The target is a YgjP-like metallopeptidase domain-containing protein from Gammaproteobacteria. Its binding site comprises an exposed strand, the loops at either end of it, and a neighboring helix.

Target sequence: MVTEKIALHREAQPKSTKQFVSGESFSYLGRNYRLKVQHGNYQPIKLTNGRFTITLRAGTENSDLIQDSLFSWYKQHAELKLSEKAKRFAKMMGVEFNSVGLKTYRSRWGSCSVEGDITFNWKVIMAPNRIVDYVVAHELCHLIHHDHSPKSWKEVERIMPNYAECKEWLKQYGVSLTF

Starting sequence of the 66-residue minibinder: QPLRVYRSPDGQIAYVENLETGEAKLYFLFYADPDADDDDDDAGAVRVSAAEFDALLRRYRRQRQQ

Backbone model:
């Protein structure tokens, strides 16, 4: 039996589980920001001076606390940014939606009811801004034509000429949008 | 609220019925891989044939016209 050459296995190194320590990198709108853990009066995660900074009382450092603060920051900023983009794209596309919500999905970027209730995976906000725009436009596209018709995709292409590249980016790199 | 979830053959549309009221909703689902299993929202979902899903769609349309 010829041994398979493992060096060319189907994927590179598996993405490591984050440790939530100073110097680790976290993505937001396609840019990487390093975590800085500092000591003082408690301050939750903020993105300032190009870093995710959290302040903890000495002796209280806990990776779960840091992770929870990052989740809260990401969910809050995803809600604000995705809602803003949904309103802007809906106006550009001539559609109306009913609501925007967030969920944590493992394999889904979002969903849209026929009534216009849109749910986004908050992890989308880790992707480059153009990819976030694509996801928003994709969901609103369903409200133009209540199906996946070629006409609906032509409307997305008109507004986003690079949508095919965005779709391929998500297929190839979407798995990396997590911590 | 107990929900029953049916998925279209290609997995991209979900028909979600509230078992207490009989009210149904339709969702367009956005997946990177349309064959991927889903998370909490699709737990217990049943993929049905095209004919069965067409029947669900006819039921949905009738409900919306009332």
């Amino acid at each position: 039996m010829v041994t398979e050459k493992i060096a060319l296995h189907r994927e590179a190194q598996p993405k490591s589980t984050k440790q939530f320590v100073s110097g680790e990198s976290f993505s937001y709108l396609g840019r990487n920001y390093r975590l800085k853990v500092q000591h003082g009066n408690y301050q939750p995660i903020k993105l300032t001076n190009g870093r995710f900074t959290i302040t903890l009382r000495a002796g209280t450092e806990n990776s779960d606390l840091i992770q929870d603060s990052l989740f809260s920051w990401y969910k809050q900023h995803a809600e604000l940014k995705l809602s803003e983009k949904a309103k802007r794209f809906a106006k550009m596309m001539g559609v109306e939606f009913n609501s925007v919500g967030l969920k944590t999905y493992r394999s889904r970027w979002g969903s849209c009811s026929v009534e216009g209730d849109i749910t986004f995976n908050w992890k989308v906000i880790m992707a480059p801004n153009r990819i976030v725009d694509y996801v928003v436009a994709h969901e609103l596209c369903h409200l133009i034509h209540h199906d996946h018709s070629p006409k609906s995709w032509k409307e997305v292409e008109r507004i986003m000429p690079n949508y095919a590249e965005c779709k391929e980016w998500l297929k190839q790199y979407g798995v990396s949008l997590t911590f | 609220q107990p929900l029953r979830v049916y998925r279209s053959p290609d997995g991209q549309i979900a028909y979600v019925e509230n078992l207490e009221t009989g009210e149904a909703k339709l969702y367009f689902l956005f997946y990177a891989d349309p064959d991927a299993d889903d998370d909490d929202d699709d737990a217990g979902a049943v993929r049905v044939s095209a004919a069965e899903f067409d029947a669900l769609l006819r039921r949905y349309r009738r409900q919306r016209q009332q």

All structures and binding outcomes described here come from computation, not measurement. Target residues discussed below are numbered above 100, and lower numbers belong to the binder.

The binder's third strand pairs with the target through backbone hydrogen bonds, from Leu26 to Val114, Phe28 to Cys112, and Phe30 to Trp109 and Gly110. An acidic binder loop lies near the target's Arg106 and Arg108, while the binder's helix reaches Glu115. This design is the initial lead, and each variant is made from the current lead.

## Variant 1: F28W, F30Q and D38E

Relative to the current lead, F28W, F30Q and D38E together are predicted to strongly disfavor complex formation. In the lead, Phe28 rests against the target's Val114, His142 and His148, Phe30 fills a pocket involving Trp109, Tyr134 and Val135, and Asp38 makes a backbone hydrogen bond to Arg106. The variant has no reliable modelled placement. A larger ring at 28 or a polar amide at 30 could be responsible, but the effects cannot be separated.

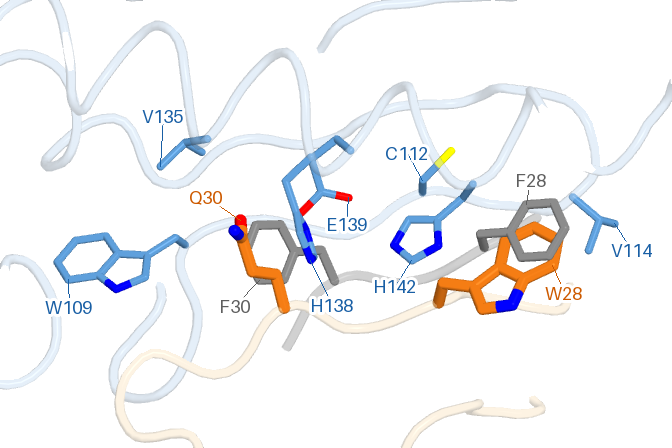
F28W and F30Q near target Trp109, Val114, His138 and His142, with old side chains gray, new ones orange and target residues blue. Throughout, dashed lines are the polar contacts of just the one model drawn; the description keeps to bonds found in a majority of the models.

## Variant 2: A36Q

For A36Q, the predicted binding outlook is neutral. Ala36, in the binder's loop, only grazes the target's Ser107, and glutamine finds no lasting partner. Nearby, Ala32 gains a backbone hydrogen bond to Ser107 while Tyr31 loses contact with it. The longer side chain probably faces solvent, and the lead is unchanged.

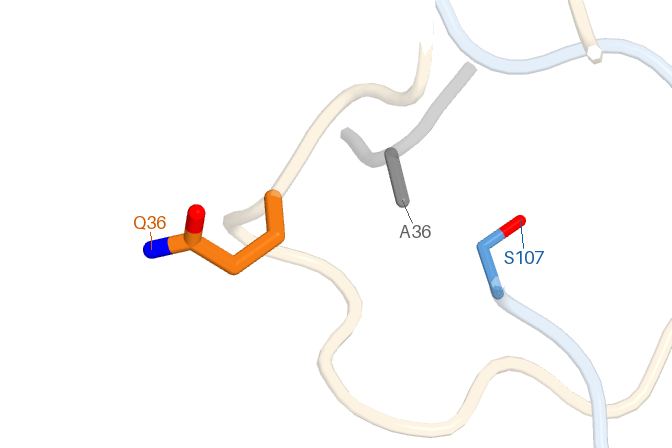
A36Q beside target Ser107.

## Variant 3: Y60N

With Y60N on the binder, predicted affinity falls below that of the current lead. Tyr60 extends from the binder's helix to hydrogen-bond with the target's Glu115, whereas the shorter asparagine makes no persistent contact. Tyr31 also loses its hydrogen bond to Arg108, although Ala32 gains one to Ser107. The cost could reflect the missing hydroxyl or the missing ring. The substitution is discarded.

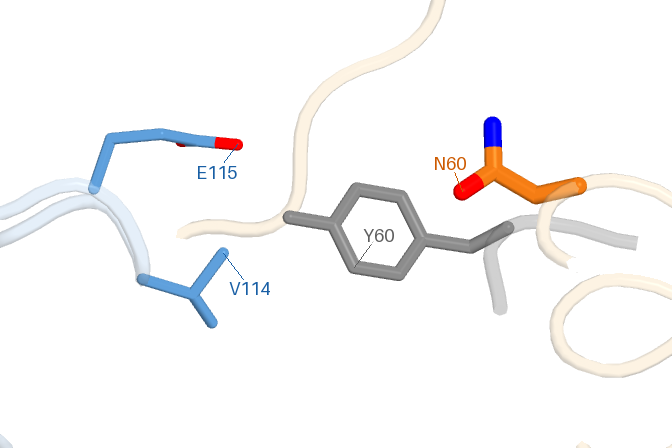
Y60N with target Val114 and Glu115.

## Variant 4: A32M

If the binder acquires A32M, the complex is expected to be more stable. Ala32, just beyond the pairing strand, touches only the target's Trp109. Methionine lies along Arg106, Ser107, Arg108 and Trp109, and its backbone hydrogen-bonds to Ser107. Covering this surface apparently outweighs the loss of Asp39's contacts with Arg106 and Ser107. This variant becomes the current lead.

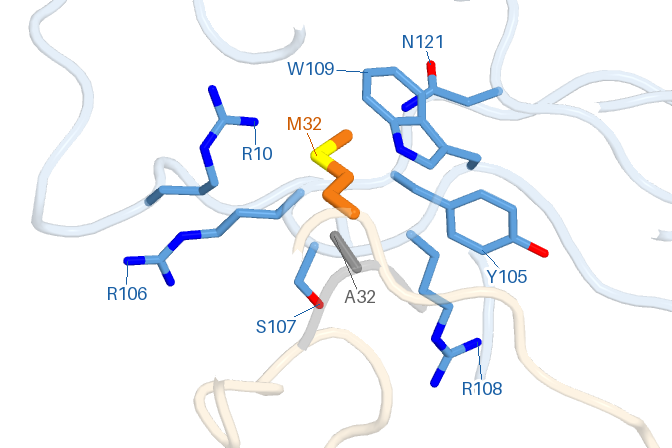
A32M beside target Arg106, Ser107, Arg108 and Trp109.

## Variant 5: K25R, M32Q and D33N

The binder is changed by K25R, M32Q and D33N, and the computed result is enhanced binding. Lys25, on the pairing strand, has no stable partner. Arginine, with its broad guanidinium group, hydrogen-bonds to the target's Ser113 and forms salt bridges with Glu115 and Asp117.

Gln32 keeps most of methionine's contacts, giving up Arg106 but adding a hydrogen bond to the Arg108 backbone. Asn33 brushes Ser107, where aspartate had no regular contact. Arg25 is a plausible source of the gain, though it is not tested alone. All three substitutions are carried forward.

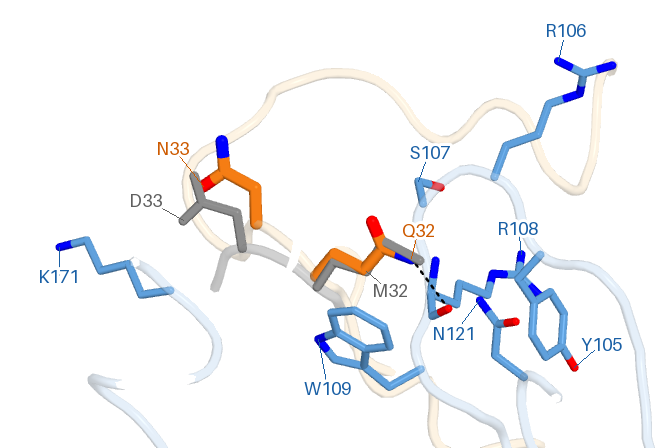
M32Q and D33N near target Ser107, Arg108 and Trp109.

## Variant 6: D41E

Compared with the current lead, D41E seems in the model to disfavor complex formation. In this lead, the binder's Asp41 nestles against Tyr105, Arg106 and Arg108 and hydrogen-bonds to Arg106 and Ser107. Glutamate keeps the Tyr105 contact but otherwise turns to a salt bridge with Lys103, and the binder shifts. The charge is unchanged, so the extra methylene probably spoils a close fit to the target loop. Asp41 stays.

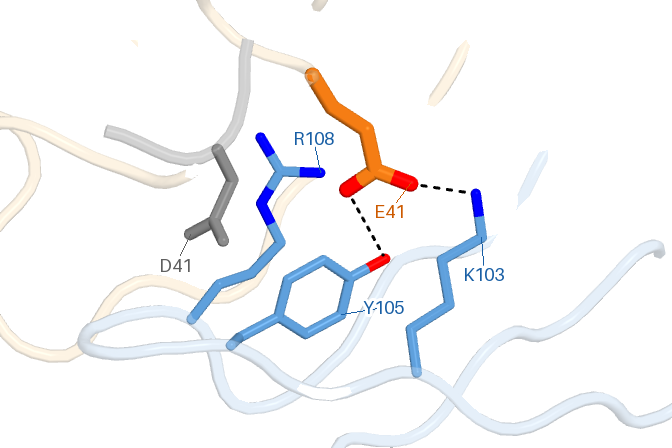
D41E with target Lys103, Tyr105 and Arg108, the old binder superimposed on the new pose.

## Variant 7: Q12K and Q32M

The computed binding outlook for Q12K with Q32M is neutral. Neither residue at binder loop position 12 engages the target consistently in this comparison. Met32 regains contact with Arg106 but lacks glutamine's hydrogen bond to the Arg108 backbone, which may be an even trade. The binder's Arg64 also settles against Glu115, without evident benefit. The lead is retained.

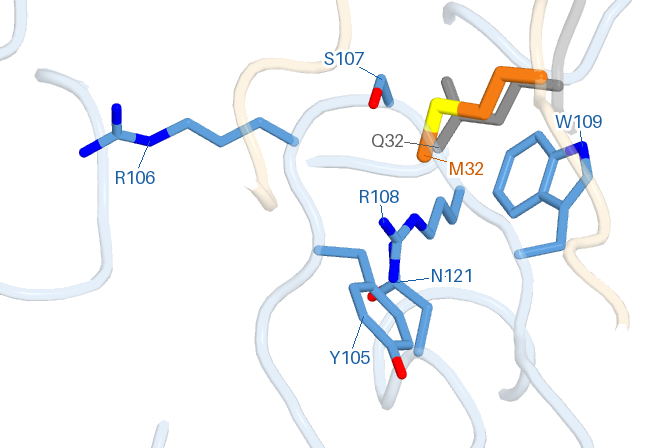
Q32M alongside target Arg106, Ser107, Arg108 and Trp109.

## Variant 8: Y27F and Y31L

With Y27F and Y31L on the binder's pairing strand, modelled affinity rises above that of the current lead. Phe27 lies against the target's Ser113 as tyrosine did. Tyr31 leaned on Arg108, whereas leucine only skims Ser107, Arg108 and Trp109.

Elsewhere, Phe28 gains contact with Asp147, but Asp39 and Asp41 lose hydrogen bonds to Ser107, and the binder's Arg7 approaches the like-charged Arg108. These contacts do not readily explain the gain, and neither substitution can be credited alone. Both enter the lead.

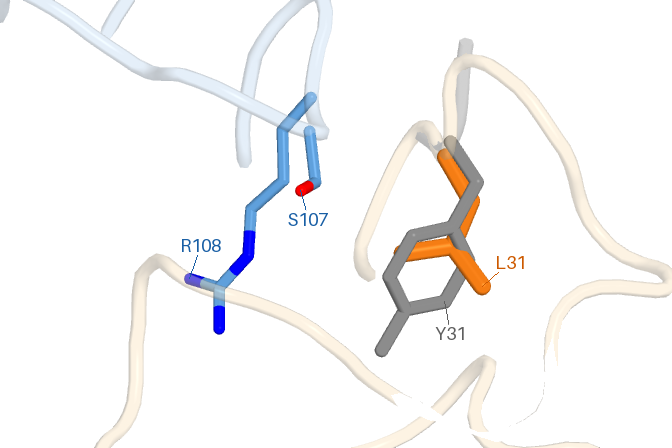
Y31L near target Ser107 and Arg108.

## Variant 9: Y60F

If the binder acquires Y60F, the complex is predicted to be about as stable as before. Removing the hydroxyl eliminates the hydrogen bond to the target's Glu115, but the ring now meets Val114. Together with Y60N, this suggests that a large aromatic side chain matters more than that particular bond. The lead keeps Tyr60.

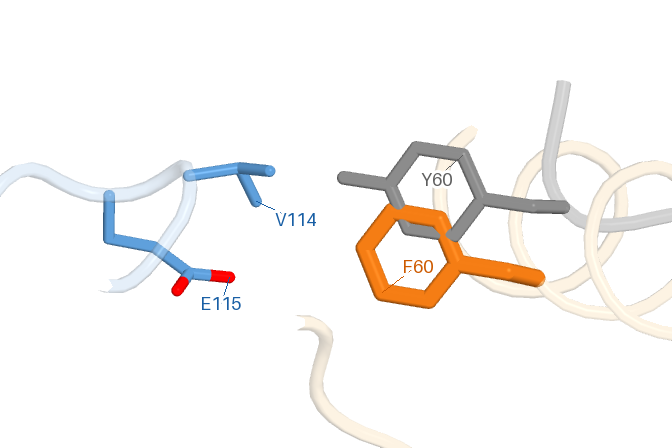
Y60F with target Val114 and Glu115.

## Variant 10: Q32M

The binder is changed by Q32M alone, with no net effect on predicted binding. Methionine again exchanges the hydrogen bond to the target's Arg108 backbone for contact with Arg106. Both residues pair with the Ser107 backbone and reach along Arg108 and Trp109, so length appears more important here than polarity. This also makes M32Q an unlikely source of the gain in variant 5. Gln32 remains.

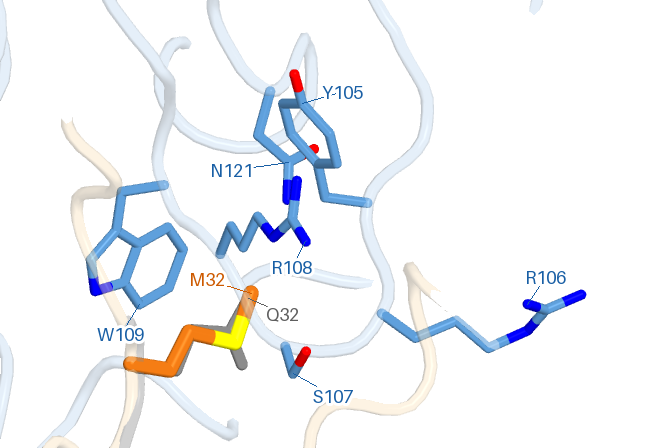
Q32M with the target segment from Tyr105 to Trp109.

## Variant 11: L29N and Q32M

Relative to the current lead, L29N with Q32M is predicted to sharply disfavor complex formation. In the lead, Leu29 sits mid-strand against the target's Arg108, and Gln32 follows the adjoining loop. The variant yields no dependable bound structure. Because Q32M alone is neutral, L29N is the likely cause. Asparagine offers less nonpolar surface than leucine and is less suited to a β-strand. The pair is discarded.

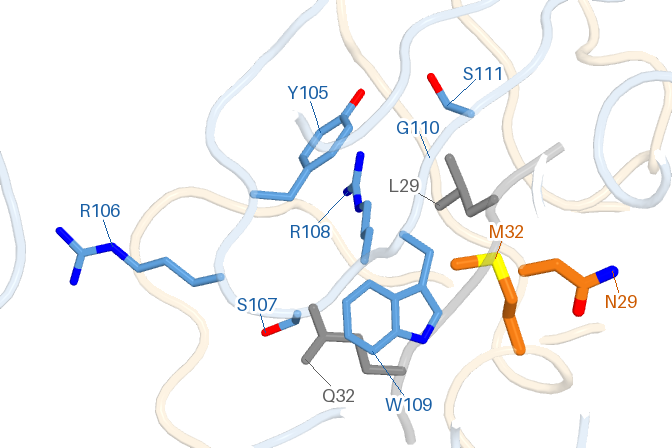
L29N and Q32M near target Arg108, Trp109 and Gly110, the variant superimposed on the earlier design's pose.

## Variant 12: I13Q, L29N and D37N

For I13Q, L29N and D37N together, the predicted binding outlook is strongly negative. Position 13, on the binder's second strand, stays clear of the target, and Asn37 makes only a glancing new contact with Ser107. Asn29 leaves Arg108 and hydrogen-bonds to His142. Despite some new contacts elsewhere, Phe28 loses Asp147, Phe30 loses Glu139, and Gln32 loses its hydrogen bond to Arg108.

The recurrence of L29N points to a need for leucine, although I13Q could also disturb the binder's fold. None is adopted.

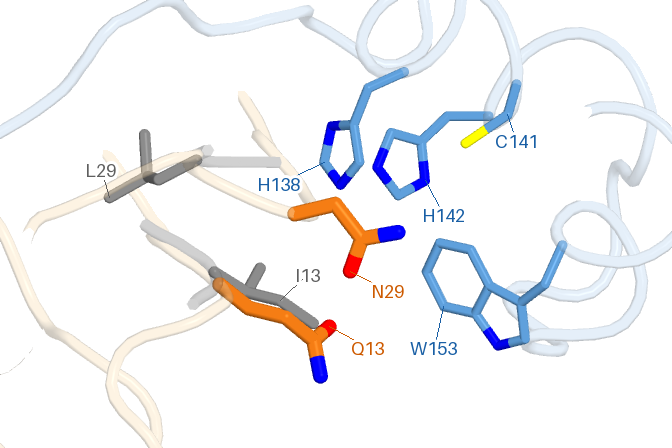
L29N and I13Q with target His138, Cys141, His142 and Trp153, the old binder superimposed on the new pose.

## Variant 13: F30T and D41P

With F30T and D41P on the binder, computed affinity drops far below that of the current lead. Thr30 preserves the strand pairing and hydrogen-bonds to the target's His138 and Glu139, but no longer reaches Tyr134 or Val135. Pro41 loses aspartate's hold on the target loop, and the binder shifts. The new polar bonds apparently cannot offset these losses, though each substitution's share is unknown. The lead stands.

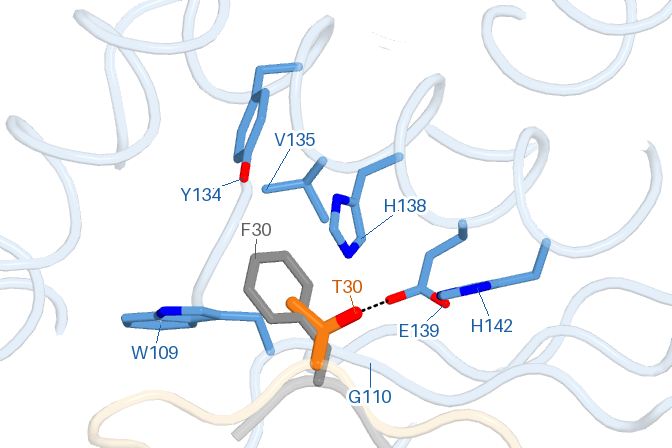
F30T among target Trp109, Tyr134, Val135, His138 and Glu139.

## Variant 14: R25K and Y60H

If the binder acquires R25K and Y60H, the complex is expected to be less stable. Lys25 keeps the positive charge but loses arginine's bonds to the target's Ser113, Glu115 and Asp117. His60, smaller than tyrosine, also fails to engage Glu115, and Asp40 loses a backbone hydrogen bond to Ser107. The result fits variants 3 and 5, but isolates neither position. Arg25 and Tyr60 are kept.

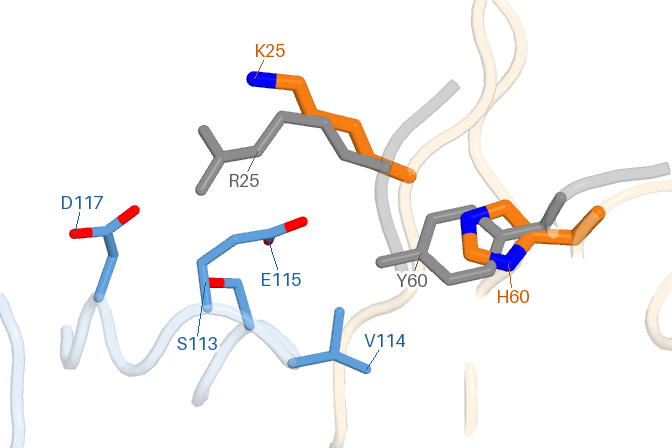
R25K and Y60H near target Ser113, Val114, Glu115 and Asp117.

## Variant 15: F30A

The binder is changed by F30A, and predicted binding is severely impaired. Phe30 contacts the target's Trp109, Gly110, Tyr134, Val135, His138 and Glu139, but with alanine no convincing complex emerges. Alanine could make the same backbone hydrogen bonds, so the likely cause is the emptied pocket. This single substitution supports the same reading of F30Q and F30T, and Phe30 stays.

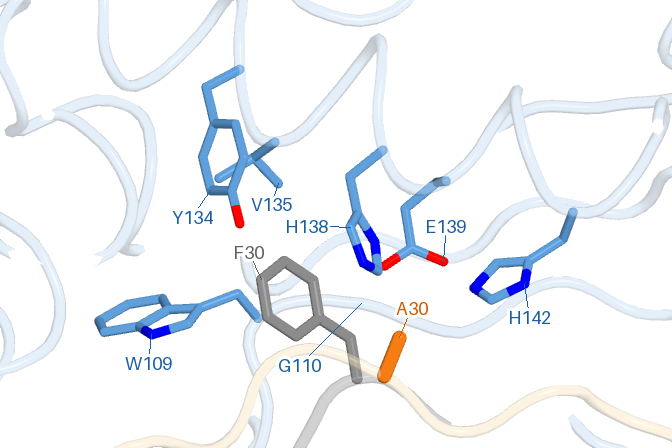
F30A among target Trp109, Gly110, Tyr134, Val135 and His138.

## Variant 16: L26R and L31A

Against the current lead, L26R with L31A appears in the model to greatly disfavor complex formation. In the lead, Leu26 pairs with the target's Val114 backbone and rests against that residue, while Leu31 makes only light contact. The variant's position on the target is unresolved. Placing a charge beside valine may be costly, but alanine could also weaken the other end of the strand. Neither substitution is kept.

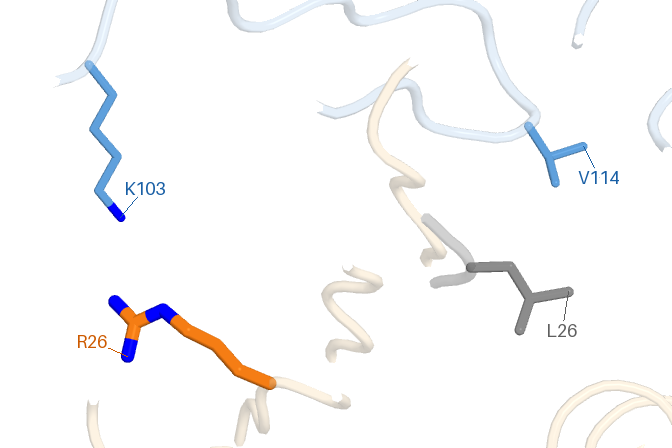
L26R with target Lys103 and Val114, the variant superimposed on the earlier design's pose.

## The resulting design

Variant 8 is the best design overall, carrying K25R, Y27F, Y31L, A32Q and D33N relative to the start. It is predicted to bind far better than the starting design, and its interface is modelled with confidence.

Final sequence: QPLRVYRSPDGQIAYVENLETGEARLFFLFLQNPDADDDDDDAGAVRVSAAEFDALLRRYRRQRQQ

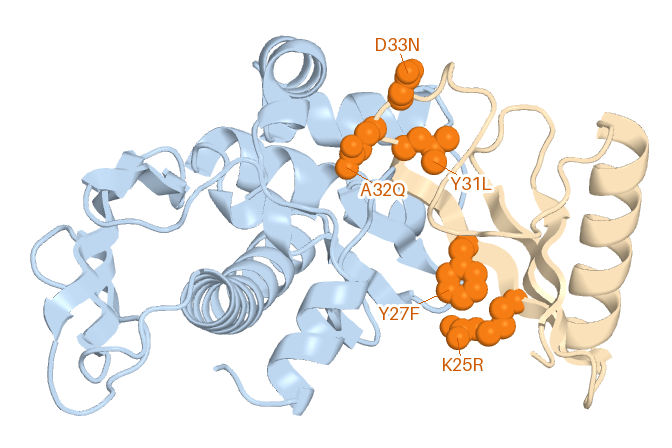
The final complex, with the target pale blue, the binder pale orange and side chains that differ from the start shown as orange spheres.

## What the target favors

The predictions favor a binder strand that pairs with the target between Trp109 and Val114 and presents large nonpolar side chains. The clearest case is Phe30, in the pocket beside Trp109, Tyr134 and Val135, followed by Leu29 against Arg108. Leu26 and Phe28 near Val114 also look worth preserving, although they are changed only in combinations. Phe27 and Leu31 are favored as a pair.

Around this core, the models prefer arginine at 25 facing Glu115 and Asp117, a long glutamine or methionine at 32, a short aspartate at 41, and tyrosine or phenylalanine at 60. They argue against small or polar residues at 30, asparagine at 29 or 60, and lengthening Asp41. Neither a conserved charge nor a new hydrogen bond ensures better predicted binding when the side chain's fit is lost.